# Edits to a minibinder against a bacterial HAD-IA family hydrolase

Target, a bacterial HAD-IA family hydrolase (possibly a single domain of it): RPPDAGDSCGPDTLAGMHALKADYWLAALSNGNTALMLDVARHAGLPWDMLLCADLFGHYKPDPQVYLGACRLLDLPPQEVMLCAAHNYDLKAARALGLKTAFIARPLEYGPGQSQDLAAEQDWDLIASDLLDLHRQLAASA

Starting binder, 79 residues: MKRKSKKFEIEGNEYYLLQKGSEKIIVQVLGKGYNEVKAINVKELIEKGKKAIDKYLPKLESEEEKKKLAKTILEFIKE

Structure prediction before any mutation:
Amino acid sequence: RPPDAGDSCGPDTLAGMHALKADYWLAALSNGNTALMLDVARHAGLPWDMLLCADLFGHYKPDPQVYLGACRLLDLPPQEVMLCAAHNYDLKAARALGLKTAFIARPLEYGPGQSQDLAAEQDWDLIASDLLDLHRQLAASA
Amino acid sequence: MKRKSKKFEIEGNEYYLLQKGSEKIIVQVLGKGYNEVKAINVKELIEKGKKAIDKYLPKLESEEEKKKLAKTILEFIKE
């Protein structure tokens, strides 16, 4: 049940990642470049267990090859992988392939002009305000 | 089976190990100019050591690095 794809900012993000690692693998799933993501993780102290970037797959989100590829490389069926994301399109693509979905509400992530992904657009498996909240919800439902 | 993970560095390459069961180890190597993820068969690694590394990660050229990697993975499996 590795959760996936966090954002890299804020002390609540880092604390949430450490809390989640007690029970889960954390893998970054990013359209970004591997070298950049590694540099960011090192500088921010992000405790990823694996960095799954677009150059590894040769495809970008929301292509199915990204999500299914992540499951294959983690050796897990889609039902045991949860995508954690702030974007409804990302979760929609993952859910269509059988992944579990957690929406992380980040109202100002896009800045003052944000008009999309202000709130969950579906009844995702979990809806949380941040990764600490996600951890609390996962722990409660265990 | 408990899941476990480990991160370490050998000769400038970063390695991530993931294991959930007893049959394989998922290894990610982040090197200069590459990112590779391979599932290495545990029995084969126990039997062949460095030669299994040669098979699964052929881009690694340093014999000392490959020996250290094999040793580190075998120790990780026993944890």

The site centred on a target strand containing Met50 and Leu51, preceded by Trp48 and Asp49 in a loop. To one side lay the target's helical residues Thr34, Leu38 and Arg42. Elsewhere around the strand were its Trp25, Leu56 and the stretch from Leu73 to Leu76, which includes the acidic Asp75. The binder met this surface with four strands and nearby loops.

All structures and outcomes here were computed, and none was measured in an experiment. Each design was made from the best one up to that point, called the parent, and compared with it.

1. Q28K changed Gln28 in the binder's third strand, which lay against target Met50 and hydrogen-bonded to the backbone of Leu51. The edit was predicted to strongly disfavor binding. The variant could not be placed reliably on the target, so its contacts were unknown. Lysine probably could not reproduce the hydrogen bond of the neutral amide, and it would have brought a charge against a nonpolar patch.

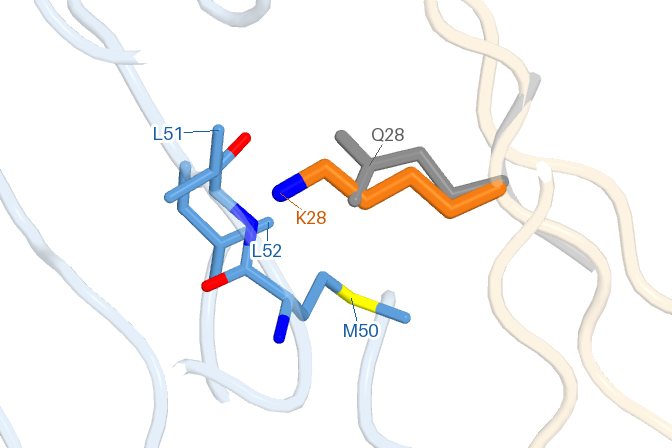
Q28K, laid onto the parent's pose near target Met50, Leu51 and Leu52, with the old side chain gray, the new one orange and target residues blue, as in all close-ups. These views use one predicted model apiece and draw its polar contacts as dashes; the text follows the consensus of the predictions, so the two can differ.

2. N35F replaced Asn35 in the binder's fourth strand, which touched target Thr34 and hydrogen-bonded to it. Predicted binding deteriorated sharply. No dependable model of the complex emerged. A phenyl ring cannot make that hydrogen bond, and it may also have been too bulky for the space beside Thr34.

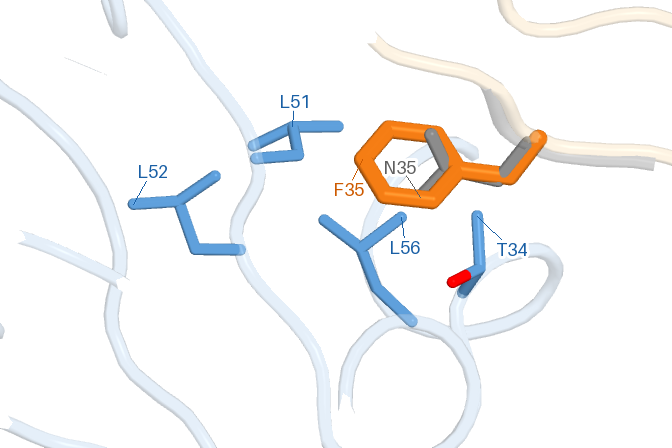
N35F, laid onto the parent's pose near target Thr34, Leu51, Leu52 and Leu56.

3. Q28E returned to binder Gln28, the contact for target Met50 and the Leu51 backbone. Predicted affinity went far down, and the binding geometry was left uncertain. Glutamate has nearly the shape of glutamine, but it is charged and cannot donate a hydrogen bond. Since both charges fared badly here, the position appeared to need the neutral amide.

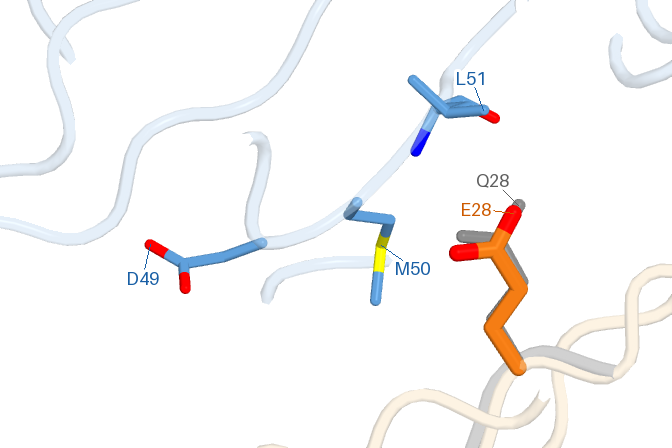
Q28E, laid onto the parent's pose near target Asp49, Met50 and Leu51.

4. V37D changed Val37 in the binder's fourth strand, which nestled against target Met50, Leu56 and Leu73. All told, the variant was predicted to bind much more weakly. Its position on the target was unresolved. Burying a carboxylate among hydrophobic side chains costs it its water without offering a partner, which likely explained the loss. Aspartate also suits a strand less well than valine does.

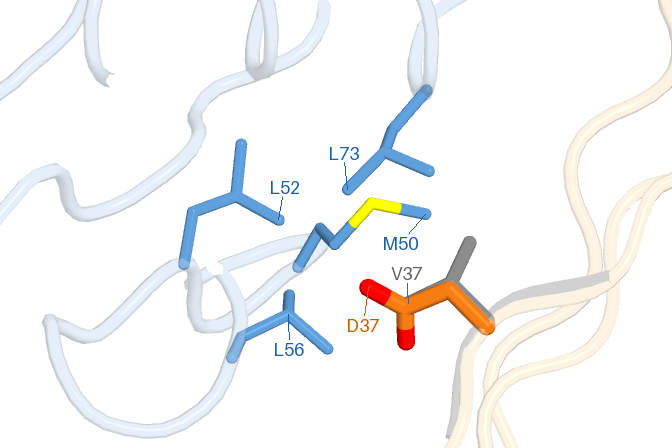
V37D, laid onto the parent's pose near target Met50, Leu52, Leu56 and Leu73.

5. K24R altered Lys24 in the binder's third strand, which rested against target Asp75 and formed a salt bridge with it. Compared with the parent, the edit was predicted to reduce affinity greatly. There was no trustworthy pose to inspect. Arginine keeps the positive charge, so charge alone did not account for the result. Its longer side chain and broad, flat tip may have fitted poorly.

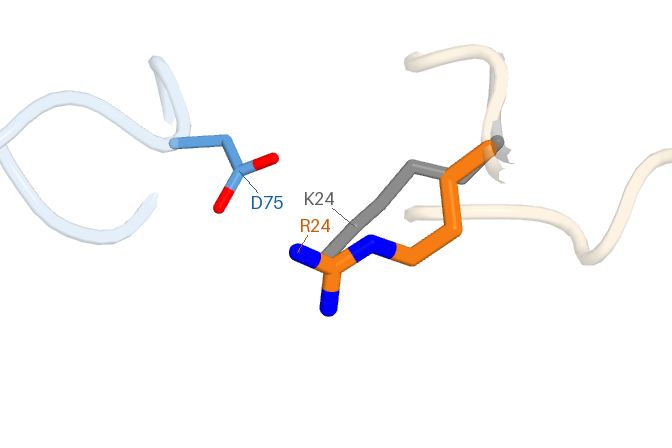
K24R, laid onto the parent's pose near target Asp75.

6. L18F replaced Leu18 in the binder's second strand, which touched target Trp25, Asp49 and Met50. The predictions suggested a far less potent binder, with no well-defined placement on the target. Both side chains are hydrophobic, so the likelier problem was shape: a rigid ring may not have fitted between Trp25 and Met50.

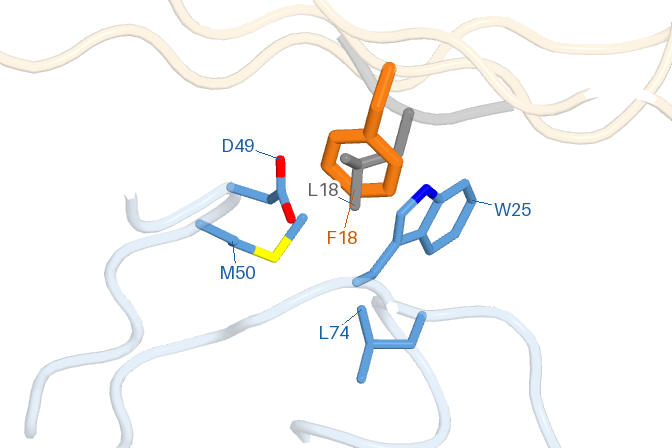
L18F, with target Trp25, Asp49, Met50 and Leu74.

7. S5T changed Ser5 in the binder's first strand, which hydrogen-bonded to target Asp49. The edit had a roughly neutral influence on predicted binding. Thr5 leaned against Asp49 without the hydrogen bond, so the added packing may have offset the lost polar contact. The parent kept Ser5.

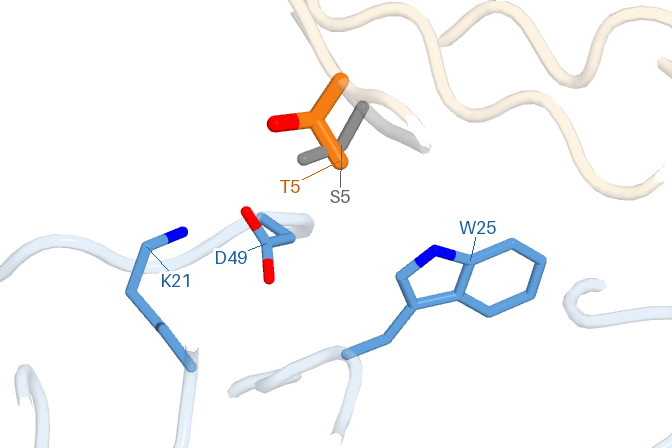
S5T, with target Lys21, Trp25 and Asp49.

8. I40V shortened Ile40 in the binder's fourth strand, which had no lasting contact with the target. Predicted binding held about steady. Val40 also stayed clear of the target, while contact with target Met50 shifted from binder Val37 to Ile26. Exchanging similar strand-favoring residues away from the interface seemed to matter little, and the edit was not kept.

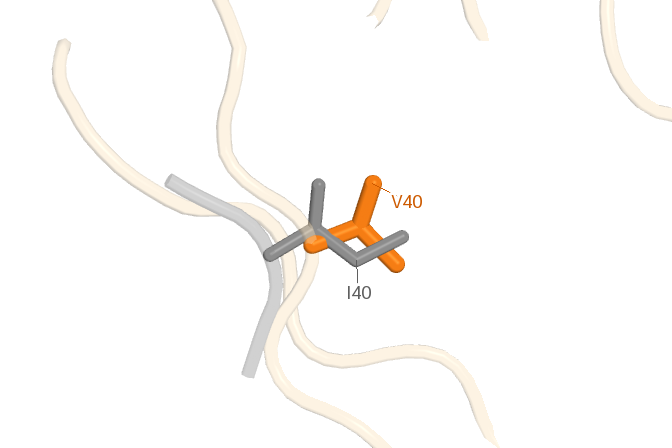
I40V, with no target residue close enough to be drawn.

9. A39F enlarged Ala39 in the binder's fourth strand, which made no consistent contact with the target. Predicted affinity went up. Phe39 reached target Leu73 and Asp75, probably covering surface that alanine was too short to touch. Elsewhere, binder Lys4 gained a backbone hydrogen bond to target Trp25 and binder Ser5 settled against Asp49, while binder Gln28 and Val37 lost contact with Met50. The design became the new parent.

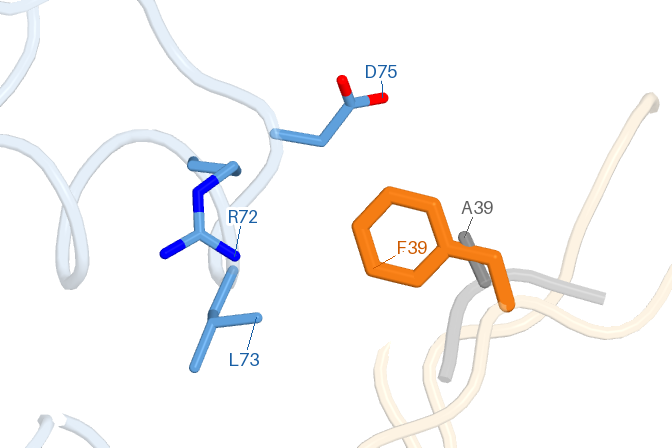
A39F, with target Arg72, Leu73 and Asp75.

10. Y16F removed the hydroxyl from Tyr16 in the binder's second strand, which lay across target Trp48, Asp49, Met50 and Leu51. Overall, the variant was predicted to bind more strongly. Phe16 kept these contacts except the one with Trp48. Binder Gln28 regained target Met50, binder Asn35 hydrogen-bonded to target Asp55, and binder Leu30 traded target Leu38 for Thr34. The hydroxyl had made no hydrogen bond to the target, so removing it may have let the ring and its neighbours seat better. The edit was carried forward along with A39F.

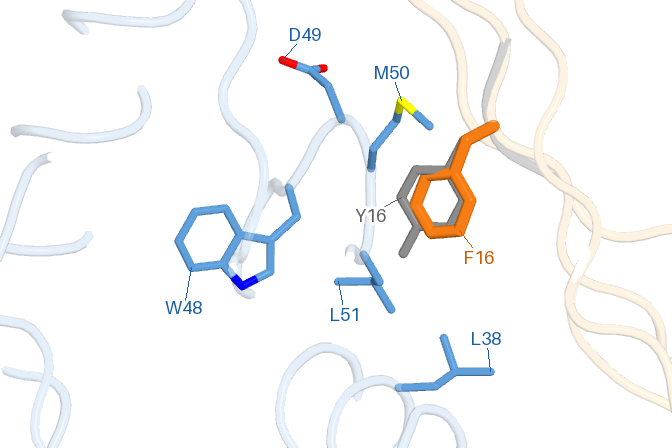
Y16F, with target Leu38, Trp48, Asp49, Met50 and Leu51.

11. R3Y replaced Arg3, in a loop near the binder's N-terminus, which lay against target Trp25. Relative to the parent, the edit was predicted to reduce affinity. Tyr3 still touched Trp25, but binder Leu18 lost its contact with target Asp49. Arginine can form a cation–π interaction with tryptophan, which a neutral ring may have failed to replace. The parent kept Arg3.

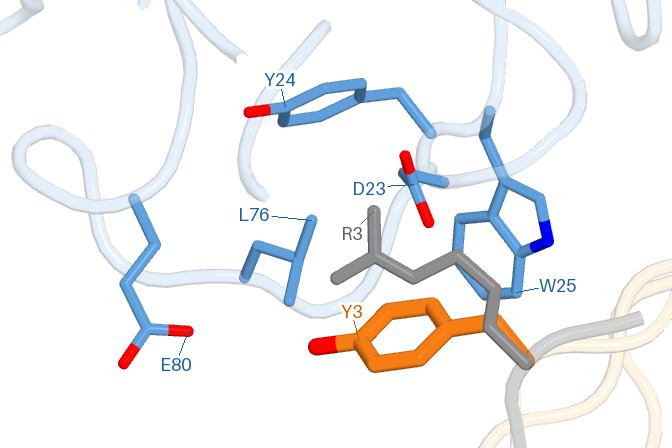
R3Y, with target Asp23, Tyr24, Trp25, Leu76 and Glu80.

12. N41P changed Asn41 in the binder's fourth strand, which had no persistent target contact. The modelled binder was about as potent as the parent. Pro41 did not engage the target either. Proline often disrupts strands, but it seemed to be tolerated at this spot outside the interface. The edit was not carried forward.

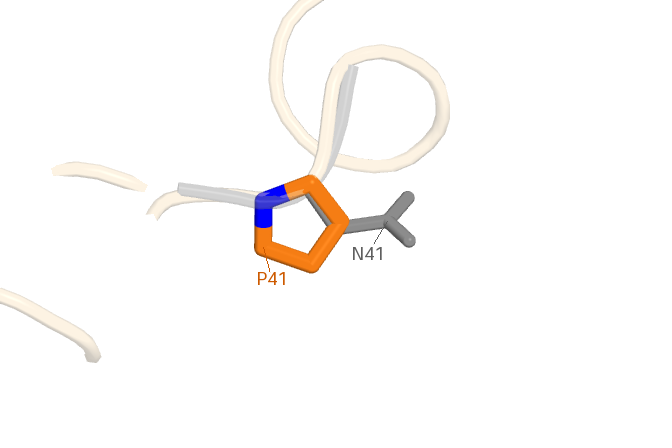
N41P, with no target residue close enough to be drawn.

13. V37L lengthened binder Val37, which in this parent sat against target Met50, Leu56 and Leu73. The edit was predicted to disfavor binding heavily. Leu37 kept Met50 and Leu73 but lost Leu56, and binder Asn35 also came away from Leu56. Taken with V37D, this suggested that the position needed valine's compact, β-branched shape as well as its hydrophobicity. The parent was unchanged.

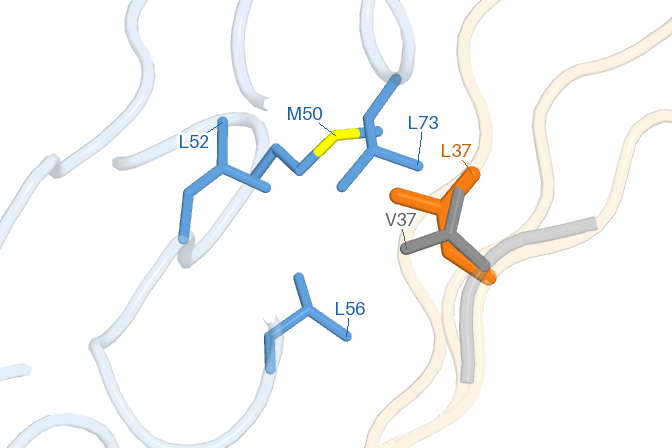
V37L, with target Met50, Leu52, Leu56 and Leu73.

14. L30I altered Leu30 in the binder's third strand, which touched target Thr34 and Leu51. Predicted binding improved. Ile30 touched the same residues, so the contacts did not explain the gain. Isoleucine's β-branch may have steadied the strand or given a closer fit. The design became the parent, carrying A39F+Y16F+L30I.

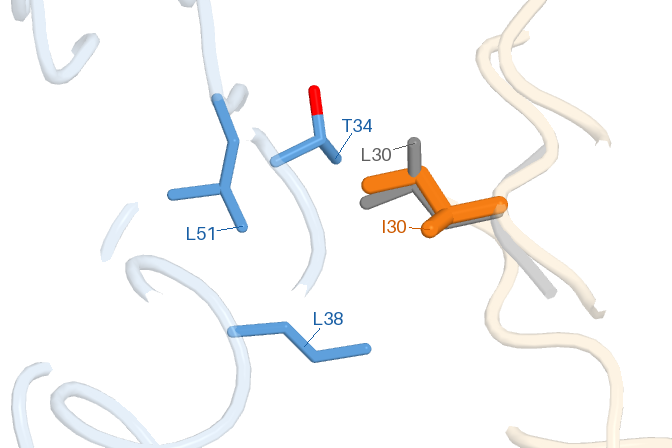
L30I, with target Thr34, Leu38 and Leu51.

15. F39L replaced binder Phe39, which rested on target Leu73 and Asp75. Predicted affinity went down. Leu39 touched Asp75 but no longer reached Leu73. Both alanine and leucine had missed Leu73 and fared worse than phenylalanine, which suggested that the ring's reach to that residue was what helped. Phe39 was retained.

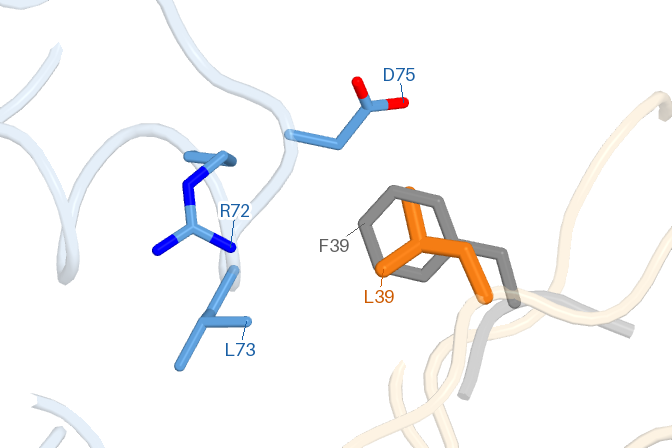
F39L, with target Arg72, Leu73 and Asp75.

16. Q28V put a short hydrophobic side chain in place of binder Gln28, which touched target Met50 and hydrogen-bonded to the Leu51 backbone. On the whole, the variant was predicted to bind far more weakly. Val28 still touched Met50, but the hydrogen bond was gone. Binder Phe16 and Val37 also lost Met50, and binder Ile30 lost Leu51. Even an uncharged replacement had fared badly, so the amide's hydrogen bond probably held the surrounding packing in place. The parent kept Gln28.

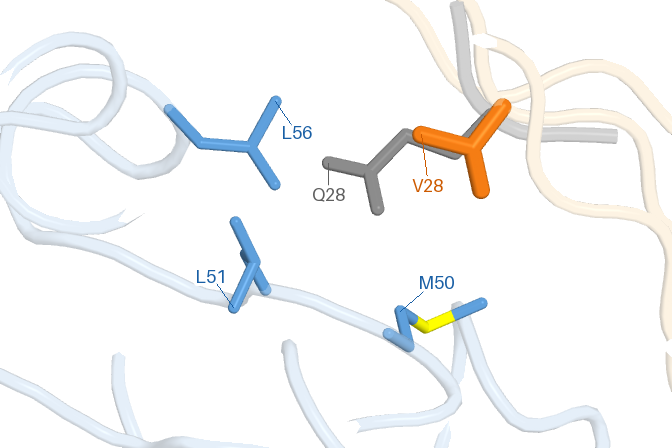
Q28V, with target Met50, Leu51 and Leu56.

17. R3W placed a tryptophan at binder Arg3, the loop residue lying against target Trp25. Against the parent, the edit was predicted to lower affinity. Trp3 still touched Trp25, so the contacts alone gave no explanation. As with R3Y, an aromatic ring may have been a poor substitute for a flexible, positively charged side chain. The edit was dropped.

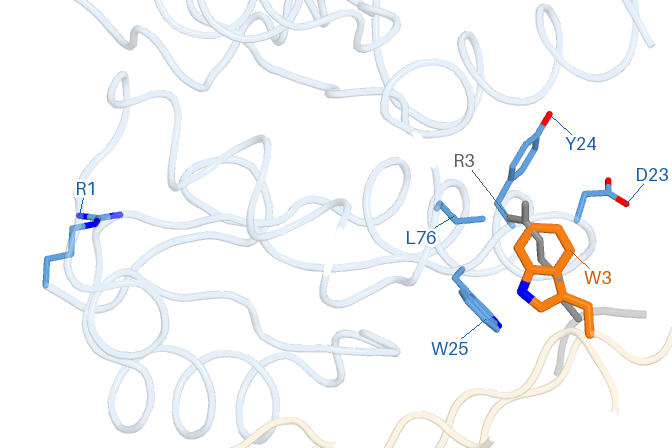
R3W, with target Arg1, Asp23, Tyr24, Trp25 and Leu76.

The best design overall was design 14, A39F+Y16F+L30I. It was predicted to bind far better than the starting binder, and its interface was modelled with confidence.

Final binder: MKRKSKKFEIEGNEYFLLQKGSEKIIVQVIGKGYNEVKFINVKELIEKGKKAIDKYLPKLESEEEKKKLAKTILEFIKE

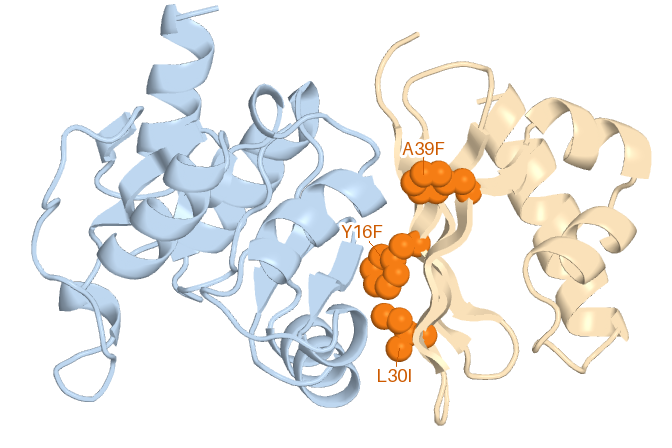
The whole final complex, with the target pale blue, the binder pale orange and the side chains that differ from the start shown as orange spheres.

For this target, the predictions favored a closely fitted hydrophobic surface over its Met50 and Leu51, with a neutral amide, binder Gln28, hydrogen-bonding to the Leu51 backbone. Around that bond they favored the binder's hydroxyl-free Phe16, aliphatic Leu18, and β-branched Ile30 and Val37. A large ring at binder position 39 extended the interface to target Leu73 and Asp75.

Toward the edges, the predictions favored binder Asn35 for its hydrogen bond to target Thr34, binder Lys24 for its salt bridge to target Asp75, and binder Arg3 against target Trp25. Binder Glu14 paired with target Arg42 in both the starting and final designs, but was never edited. Binder positions 5, 40 and 41 each tolerated the one edit tried, without a predicted gain.

The predictions argued against charge at binder positions 28 and 37, giving up the amide at 28, rings at 3, 18 and 35, and smaller side chains at 39. Chemical similarity was no guarantee, since K24R, V37L and Q28E each caused a large loss in predicted binding.